The target was the anti-sigma factor antagonist from Nonomuraea fuscirosea.

Target sequence: MDDPEEMVCVVSMSVDGRAWIVQVHGFMDFRHAALLREQVDAVLRGAHVPVLIVDLSTVAFCDSSGLSALVYALRRCRNASTHLILTGVRGTQERWMTITGLSRIFDRRPNVTDALPAAAG

Starting minibinder sequence: SDEEDAKKFLSLLDETLSSIEDEEKQEEFKEKFKDFLRPKLLAWINSPDPGVSFFELSYIVLKEFIKQQ

Co-folded model of the target and the binder:
Amino acid sequence: MDDPEEMVCVVSMSVDGRAWIVQVHGFMDFRHAALLREQVDAVLRGAHVPVLIVDLSTVAFCDSSGLSALVYALRRCRNASTHLILTGVRGTQERWMTITGLSRIFDRRPNVTDALPAAAG
Amino acid sequence: SDEEDAKKFLSLLDETLSSIEDEEKQEEFKEKFKDFLRPKLLAWINSPDPGVSFFELSYIVLKEFIKQQ
């Protein structure tokens, strides 16, 4: 994986088991949008959790297909009664969200720590 | 494709904004458009079979918004 335009997803679960975390690295674009869709599908087929966090802090580039994959994730999460939170939104994905009005739709937090669900009381 | 649909949406938006001389009025147009789009986008997200892609919806709604201005 020497190509700087590659994409890698790292999937983990929060310590308390209440959130899936999908960290996206690299180019979230037309070549790789299917990978994000596949990871979201896989996560939602697994153990149900109240929150899915998609961390975009290390995304270098996002095109229209990448944005569509995030919208796909939102629709899938709503169907699964899982709350989708995006973290680290900046750069091209932020610009796309501003242009399209999705910034008013997605729940966005600065980072994964801020997106983790509160401990059950 | 999403790329083709996104190009249609962006081309129409850019053409419309280019016809507006005042930058403040350009920003007002964009904010009003996003307000107009929001309920339609929320309905689309919640629809089990919306029949159009995200960028197709955005293009259709932008055309409607322009007609109402």
């Amino acid at each position: 994986m020497d190509d700087p335009e590659e994409m890698v997803c790292v999937v983990s679960m929060s310590v308390d088991g209440r959130a899936w975390i999908v960290q996206v690295h690299g180019f979230m674009d037309f070549r790789h949008a299917a990978l994000l869709r596949e990871q979201v599908d896989a996560v939602l087929r697994g153990a149900h959790v109240p929150v899915l966090i998609v961390d975009l802090s290390t995304v270098a580039f996002c095109d229209s297909s990448g944005l569509s994959a995030l919208v796909y994730a939102l629709r899938r999460c709503r169907n699964a009664s899982t709350h989708l939170i995006l973290t680290g939104v900046r750069g091209t994905q932020e610009r796309w969200m501003t242009i399209t009005g999705l910034s008013r739709i997605f729940d966005r937090r600065p980072n994964v720590t801020d997106a983790l669900p509160a401990a059950a009381g | 494709s999403d790329e083709e649909d996104a190009k249609k949406f962006l081309s129409l938006l850019d053409e419309t904004l280019s016809s507006i001389e005042d930058e403040e009025k350009q920003e007002e147009f964009k904010e009003k458009f996003k307000d107009f789009l929001r309920p339609k986008l929320l309905a689309w997200i919640n629809s089990p079979d919306p029949g159009v892609s995200f960028f197709e919806l955005s293009y259709i709604v932008l055309k409607e918004f322009i007609k109402q201005q």

All structures and changes in binding described here were predicted by computation, and none was checked by measurement.

The L37N change, in the binder's second helix, gave a far poorer predicted binder than the starting design. Leu37 had only grazed the target's Thr100, yet with asparagine the complex could not be modelled reliably. So faint a contact did not explain so large an effect, and the starting design remained the current lead.

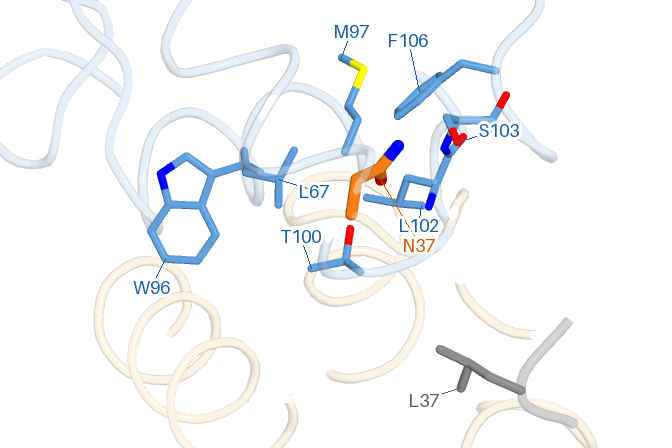
L37N laid onto the earlier pose near target Trp96, Thr100 and Leu102, with the old side chain gray, the new one orange and target residues blue. In every panel, a dashed line is a polar contact in that particular model; the description keeps to bonds found in a majority of the models.

Together, E31D and K34L, also in the second helix, were predicted to be tolerated. The shorter Asp31 kept the salt bridge that glutamate had made with the target's Arg104. Leu34 still lay against target Gly101 but, having no amino group, lost the lysine's hydrogen bond to the backbone of Thr98. That bond appeared dispensable in this pairing, and neither change was kept.

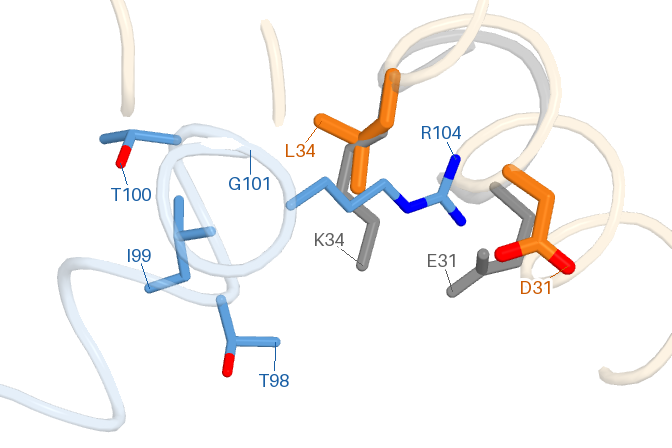
E31D and K34L beside target Thr98, Gly101 and Arg104.

With K34F alone, predicted affinity was about the same as the current lead's. The ring gave up the hydrogen bond to target Thr98 and spread across Thr100, Gly101 and Arg104. Elsewhere, binder Leu10 gained contact with target Ile99, while binder Leu41 left target Leu102. These gains and losses may have cancelled, and the change was not retained.

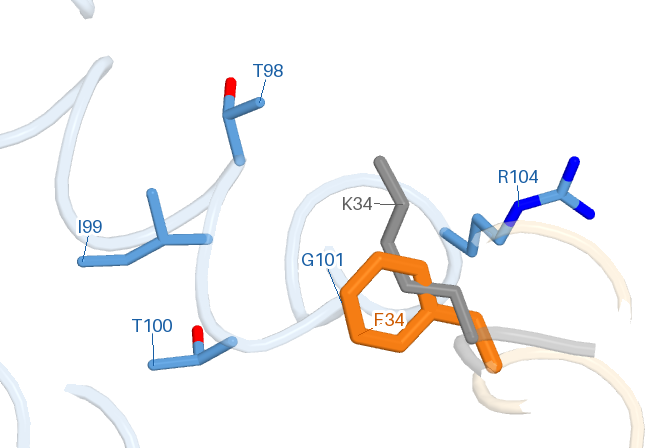
K34F with target Thr100, Gly101 and Arg104.

The K30H variant, changed earlier in the second helix, was predicted to bind far more tightly. Lys30 had made no lasting contact with the target, whereas His30 rested against the target's Ile99 and hydrogen-bonded to its backbone. The compact imidazole ring offers both a flat face and polar nitrogens, which probably suited a spot where a hydrophobic side chain lay beside an accessible backbone group. This variant became the current lead.

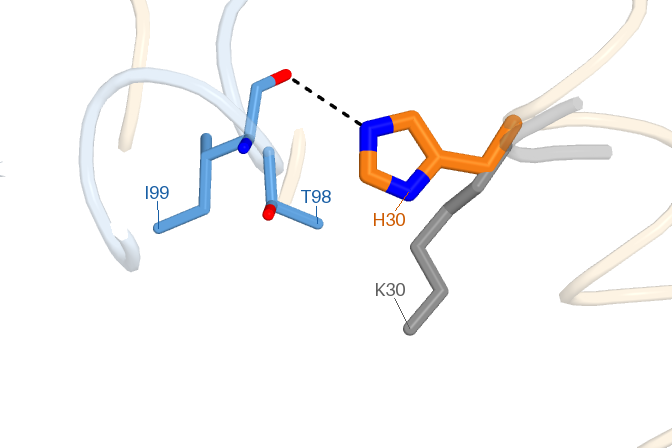
K30H next to target Thr98 and Ile99.

On that background, K34I left predicted affinity essentially unchanged. Isoleucine kept the contact with target Gly101 and lost the hydrogen bond to Thr98, but it also removed a positive charge that had sat close to the target's Arg104. Binder Asp2 gained a salt bridge with target Arg37. Relief of repulsion may have offset the lost bond, and Lys34 stayed.

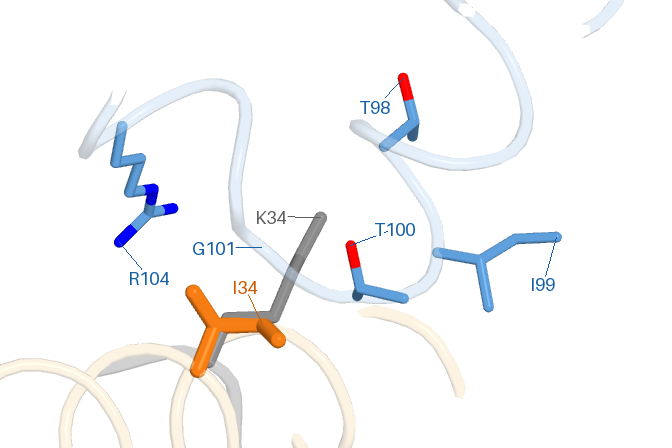
K34I among target Thr98, Gly101 and Arg104.

F54K, in the third helix, was predicted to be severely damaging. Phe54 had nestled against the target's Val71, Thr100 and Leu102, a largely nonpolar surface ill suited to a charged group. With lysine the binder adopted a different pose, in which Lys54 touched target Trp96 and hydrogen-bonded to Gln93 and the backbone of Cys62. The phenyl ring thus seemed to anchor the original arrangement, and it was retained.

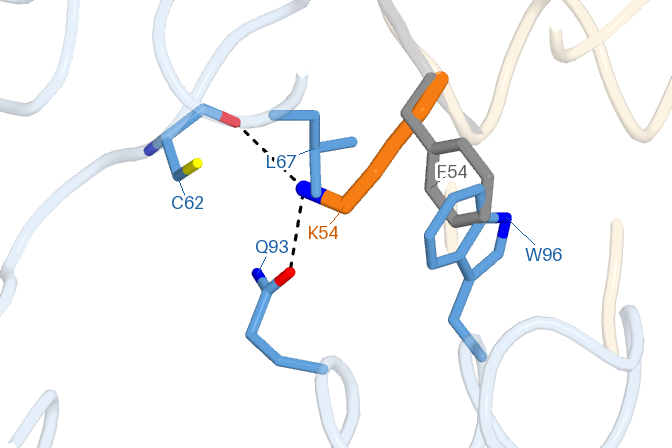
F54K with the earlier binder laid onto the new pose, near target Cys62, Gln93 and Trp96.

K34L, this time without a second change, was predicted to bind about as well as the current lead. Leucine touched the target's Thr100 and Gly101, while both the bond to Thr98 and the like-charge approach to Arg104 disappeared. As with isoleucine, a hydrophobic side chain served about as well as lysine, and the change was not adopted.

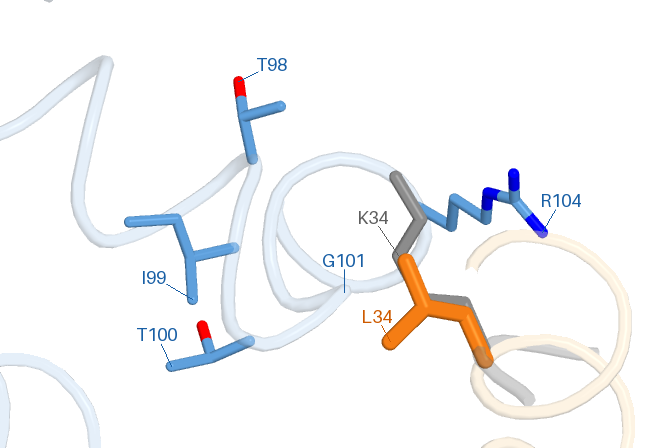
K34L alongside target Thr98, Thr100, Gly101 and Arg104.

Combining S18A in the first helix with L37Q in the second gave a better predicted binder. Neither serine nor alanine at position 18 engaged the target, although alanine generally favors a helix. Gln37 replaced leucine's glancing contact with a hydrogen bond to the backbone of target Thr100. Glutamine is one methylene longer than asparagine and more helix-compatible, which may explain why the two amides fared so differently.

Around these changes, binder Phe9 reached target Thr100, binder Glu31 and Lys34 made additional contacts with target Arg104, and binder Leu41 left target Leu102. The gain could not be assigned to either change alone, and both passed into the new current lead.

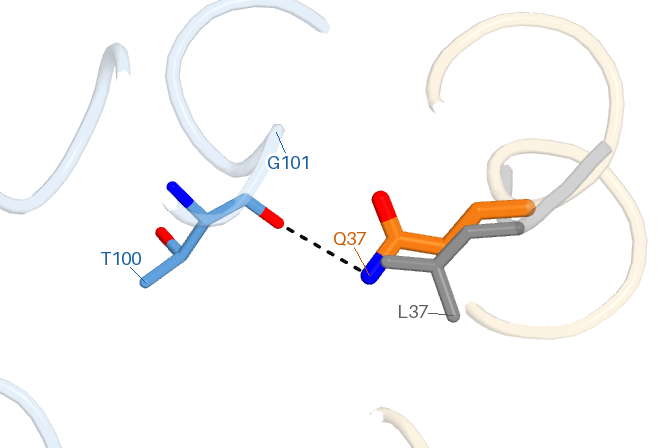
L37Q beside target Thr100 and Gly101.

When K34F was paired with L42A, both in the second helix, predicted affinity was far lower. Phe34 lay against the target's Ile99, Gly101 and Arg104 without the bond to Thr98, and Ala42 no longer reached Ile105 as leucine had. Binder Ala6 and His30 lost their packing against target Trp96 and Ile99, respectively, and binder Glu31 lost a backbone hydrogen bond with target Arg104. Because K34F had been tolerated earlier, the shortened residue 42 was the likelier cause, though the background had since changed. Both changes were discarded.

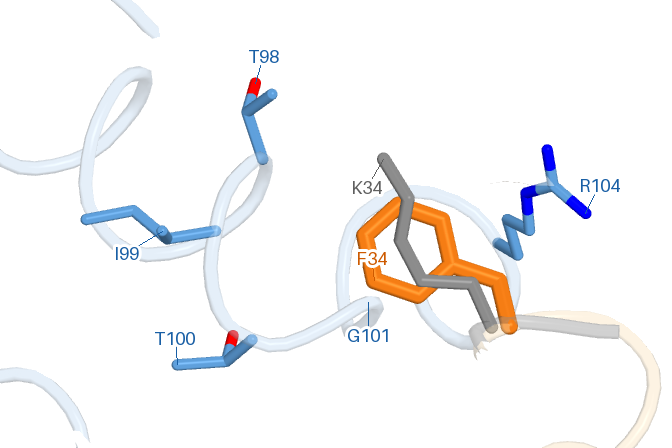
K34F with target Thr98, Ile99, Gly101 and Arg104.

The F54Y variant was predicted to bind much more weakly than the current lead. Tyrosine preserved the contacts with target Val71, Thr100 and Leu102 and even added hydrogen bonds to the side chain and backbone of Thr100. Binder Glu3 and Arg38 also gained contacts, with target Ser65 and Arg104, but binder Ala6 and Phe55 both came away from target Trp96. Accommodating the hydroxyl may have cost more in desolvation and packing than the new bonds returned. Phe54 was kept.

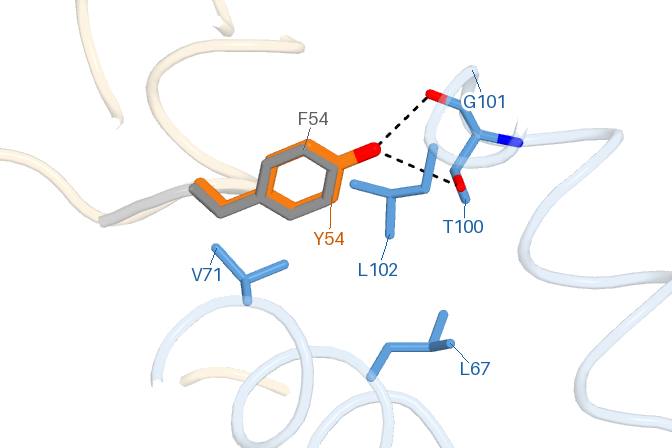
F54Y against target Val71, Thr100 and Leu102.

S58Q, one turn further along the third helix, was predicted to be advantageous. Ser58 had no persistent partner on the target, but the longer glutamine lay against the target's Thr100 and hydrogen-bonded to its backbone. Binder Phe55 also gained contact with Thr100 as binder Phe9 lost it, and binder Trp44 gave up a backbone hydrogen bond with target Arg75. Like His30, the new residue apparently succeeded by bringing packing and a backbone bond to an unused position. It was carried forward in the current lead.

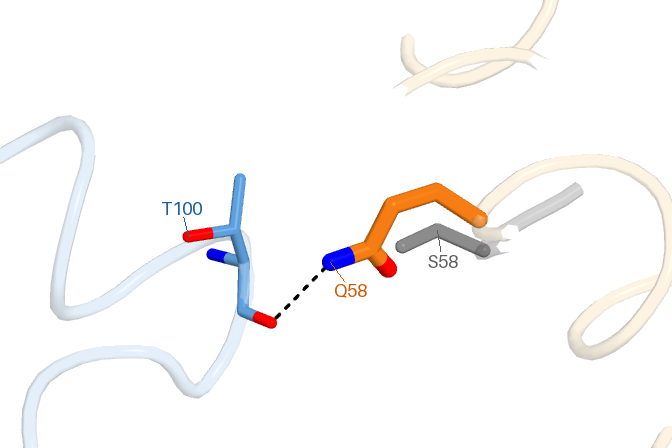
S58Q beside target Thr100.

E3K in the first helix, together with F54Y, produced a much poorer predicted binder. Residue 3 only brushed the target's Ser64 with either charge. Tyr54 touched target Val71 and Leu102, but both it and binder Phe55 lost contact with Thr100. The result resembled that of F54Y alone, which pointed to the tyrosine without excluding a contribution from Lys3. Neither change was kept.

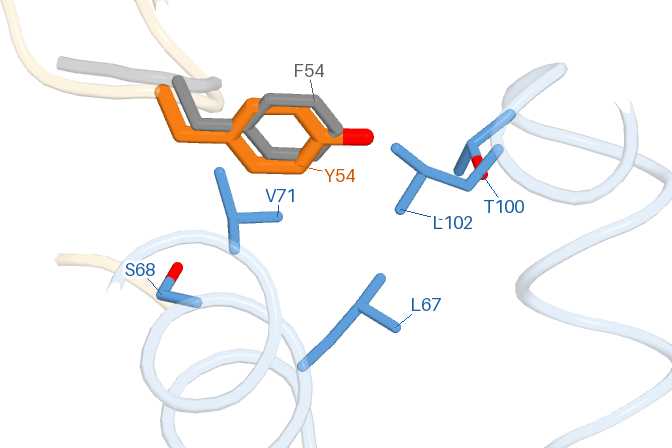
F54Y among target Val71, Thr100 and Leu102.

The E3P change was predicted to be neutral. Glutamate had made marginal contact with target Ser64, and proline did little more with Ser64 and Ser65. Binder Lys34 drew away from target Arg104, losing both packing and an unfavorable charge pairing. Proline is often accepted in the first turn of a helix, which probably explained the tolerance at this peripheral site. The current lead was unchanged.

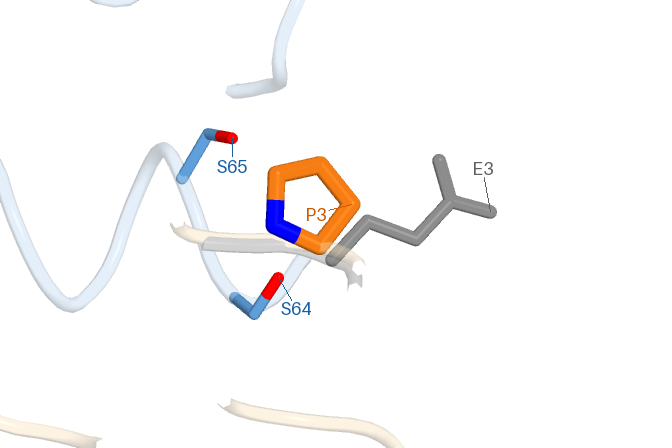
E3P near target Ser64 and Ser65.

For D35L, in the second helix, predicted affinity was again similar. Asp35 had formed a salt bridge with the target's Arg104, which leucine only skimmed, and binder Lys34 again moved away from that arginine. Binder Glu31 still supplied a negative partner, perhaps making a second bridge redundant. The change was not taken up.

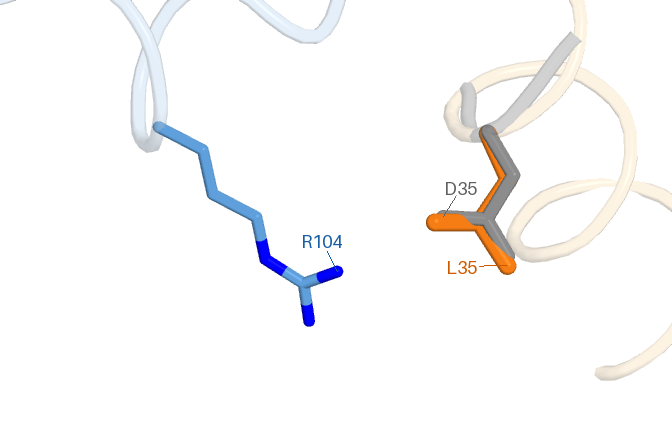
D35L next to target Arg104.

D35E was likewise predicted to be tolerated. Although it preserved the charge, the longer glutamate made only slight contact with target Arg104 in place of the salt bridge. Binder Lys34 stopped packing against that residue, and binder Asp2 gained contact with target Ser65. Two different replacements had now removed the bridge without evident cost, suggesting that it contributed little. Asp35 remained.

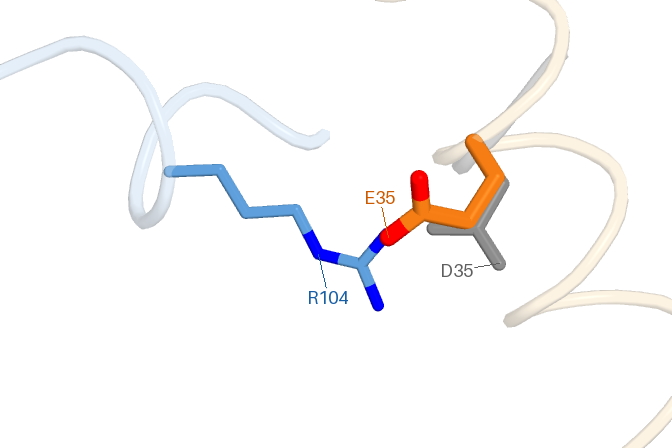
D35E with target Arg104.

The variant carrying Q37M and F55L was predicted to bind far more weakly. In the current lead, Gln37 by now only lightly touched target Thr100 and Gly101, and methionine made no consistent contact. Phe55, in the third helix, had spanned the target's Ser64, Leu67, Trp96 and Thr100, whereas leucine merely grazed Ser64 and Ser68. New contacts from binder Asp2 to target Ser64 and Ser65, and from binder Phe54 to target Leu67, evidently did not compensate. Loss of the broad ring was a plausible cause, but the two changes were not separated, and both were dropped.

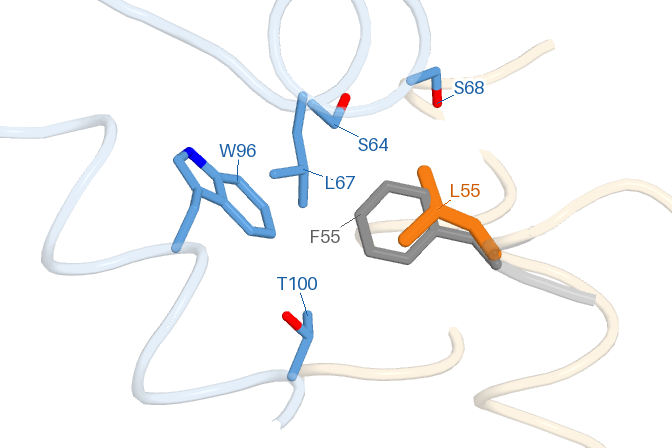
F55L near target Ser64, Leu67, Ser68, Trp96 and Thr100.

R38Q with I45N, both in the second helix, was predicted to be highly damaging, and no dependable placement of the binder emerged. Arg38 had been only loosely associated with the target's Arg104 and Ile105. Ile45, by contrast, had leaned against target Leu74 and Arg75 and made a backbone hydrogen bond with the latter. A small polar amide would be a poor substitute in that hydrophobic contact, although an effect of R38Q could not be ruled out. The pair was rejected.

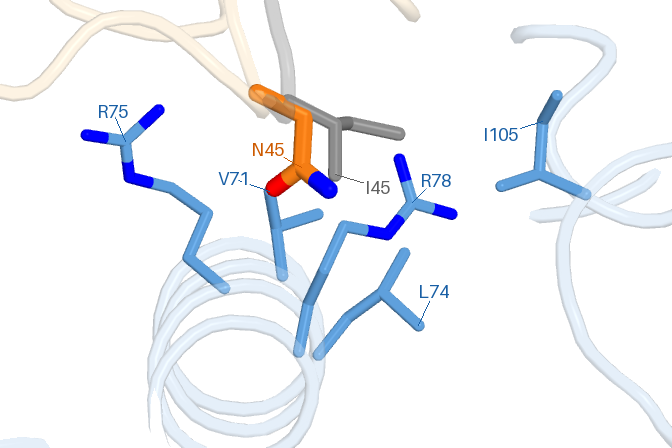
I45N with target Leu74, Arg75 and Arg78.

With F55Y, predicted affinity was lower than the current lead's. Tyr55 stayed against target Ser64 and hydrogen-bonded to its backbone, but gave up phenylalanine's contacts with Leu67, Trp96 and Thr100. Binder Phe54 also lost target Thr100, while binder Trp44 regained its backbone bond with target Arg75. One polar bond seemed a poor exchange for broad nonpolar packing, and Phe55 was retained.

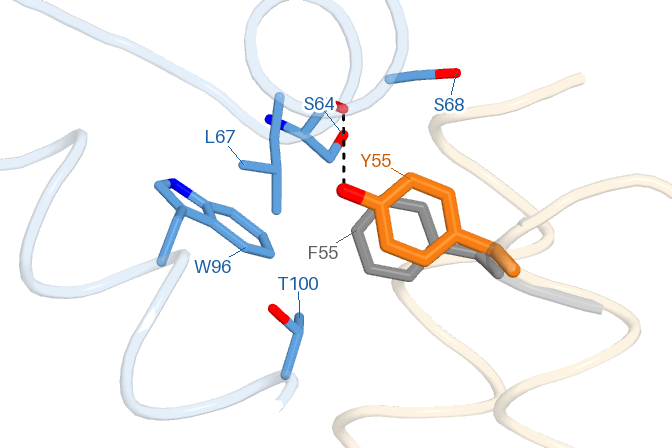
F55Y among target Ser64, Leu67, Trp96 and Thr100.

The best design overall therefore carried S18A, K30H, L37Q and S58Q. It was a far better predicted binder than the starting design, and its interface was modelled with confidence.

Final sequence: SDEEDAKKFLSLLDETLASIEDEEKQEEFHEKFKDFQRPKLLAWINSPDPGVSFFELQYIVLKEFIKQQ

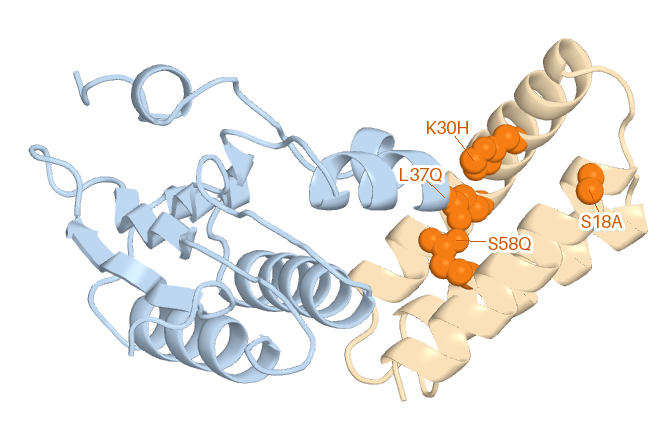
The whole final complex, with the target pale blue, the binder pale orange and the side chains that differ from the start as orange spheres.

Taken together, the predictions favored a nonpolar core with well-placed polar side chains around it. Phenylalanine was preferred at binder position 54, against target Val71, Thr100 and Leu102, and at position 55, against target Ser64, Leu67, Trp96 and Thr100. Binder Leu42 and Ile45, facing target Ile105 and Leu74, also appeared worth preserving, although each was changed only as part of a pair. Binder Leu10 on target Trp96, and the binder stretch from Trp44 to Pro50 around target Arg75, contributed further contacts but were otherwise untested.

The clearest predicted gains came from side chains that both packed against the target and hydrogen-bonded to its backbone, namely histidine at binder position 30 for target Ile99 and glutamine at 58 for target Thr100. Glutamine at 37 was favored in company with Ala18. Binder positions 3, 34 and 35 were permissive, and either acid at 31 maintained the salt bridge with target Arg104. The predictions argued against asparagine at 37, lysine at 54, tyrosine at 54 or 55 and, less certainly, smaller or more polar residues at 42, 45 and 55. An added hydrogen bond was not favored when it came at the expense of the nonpolar core.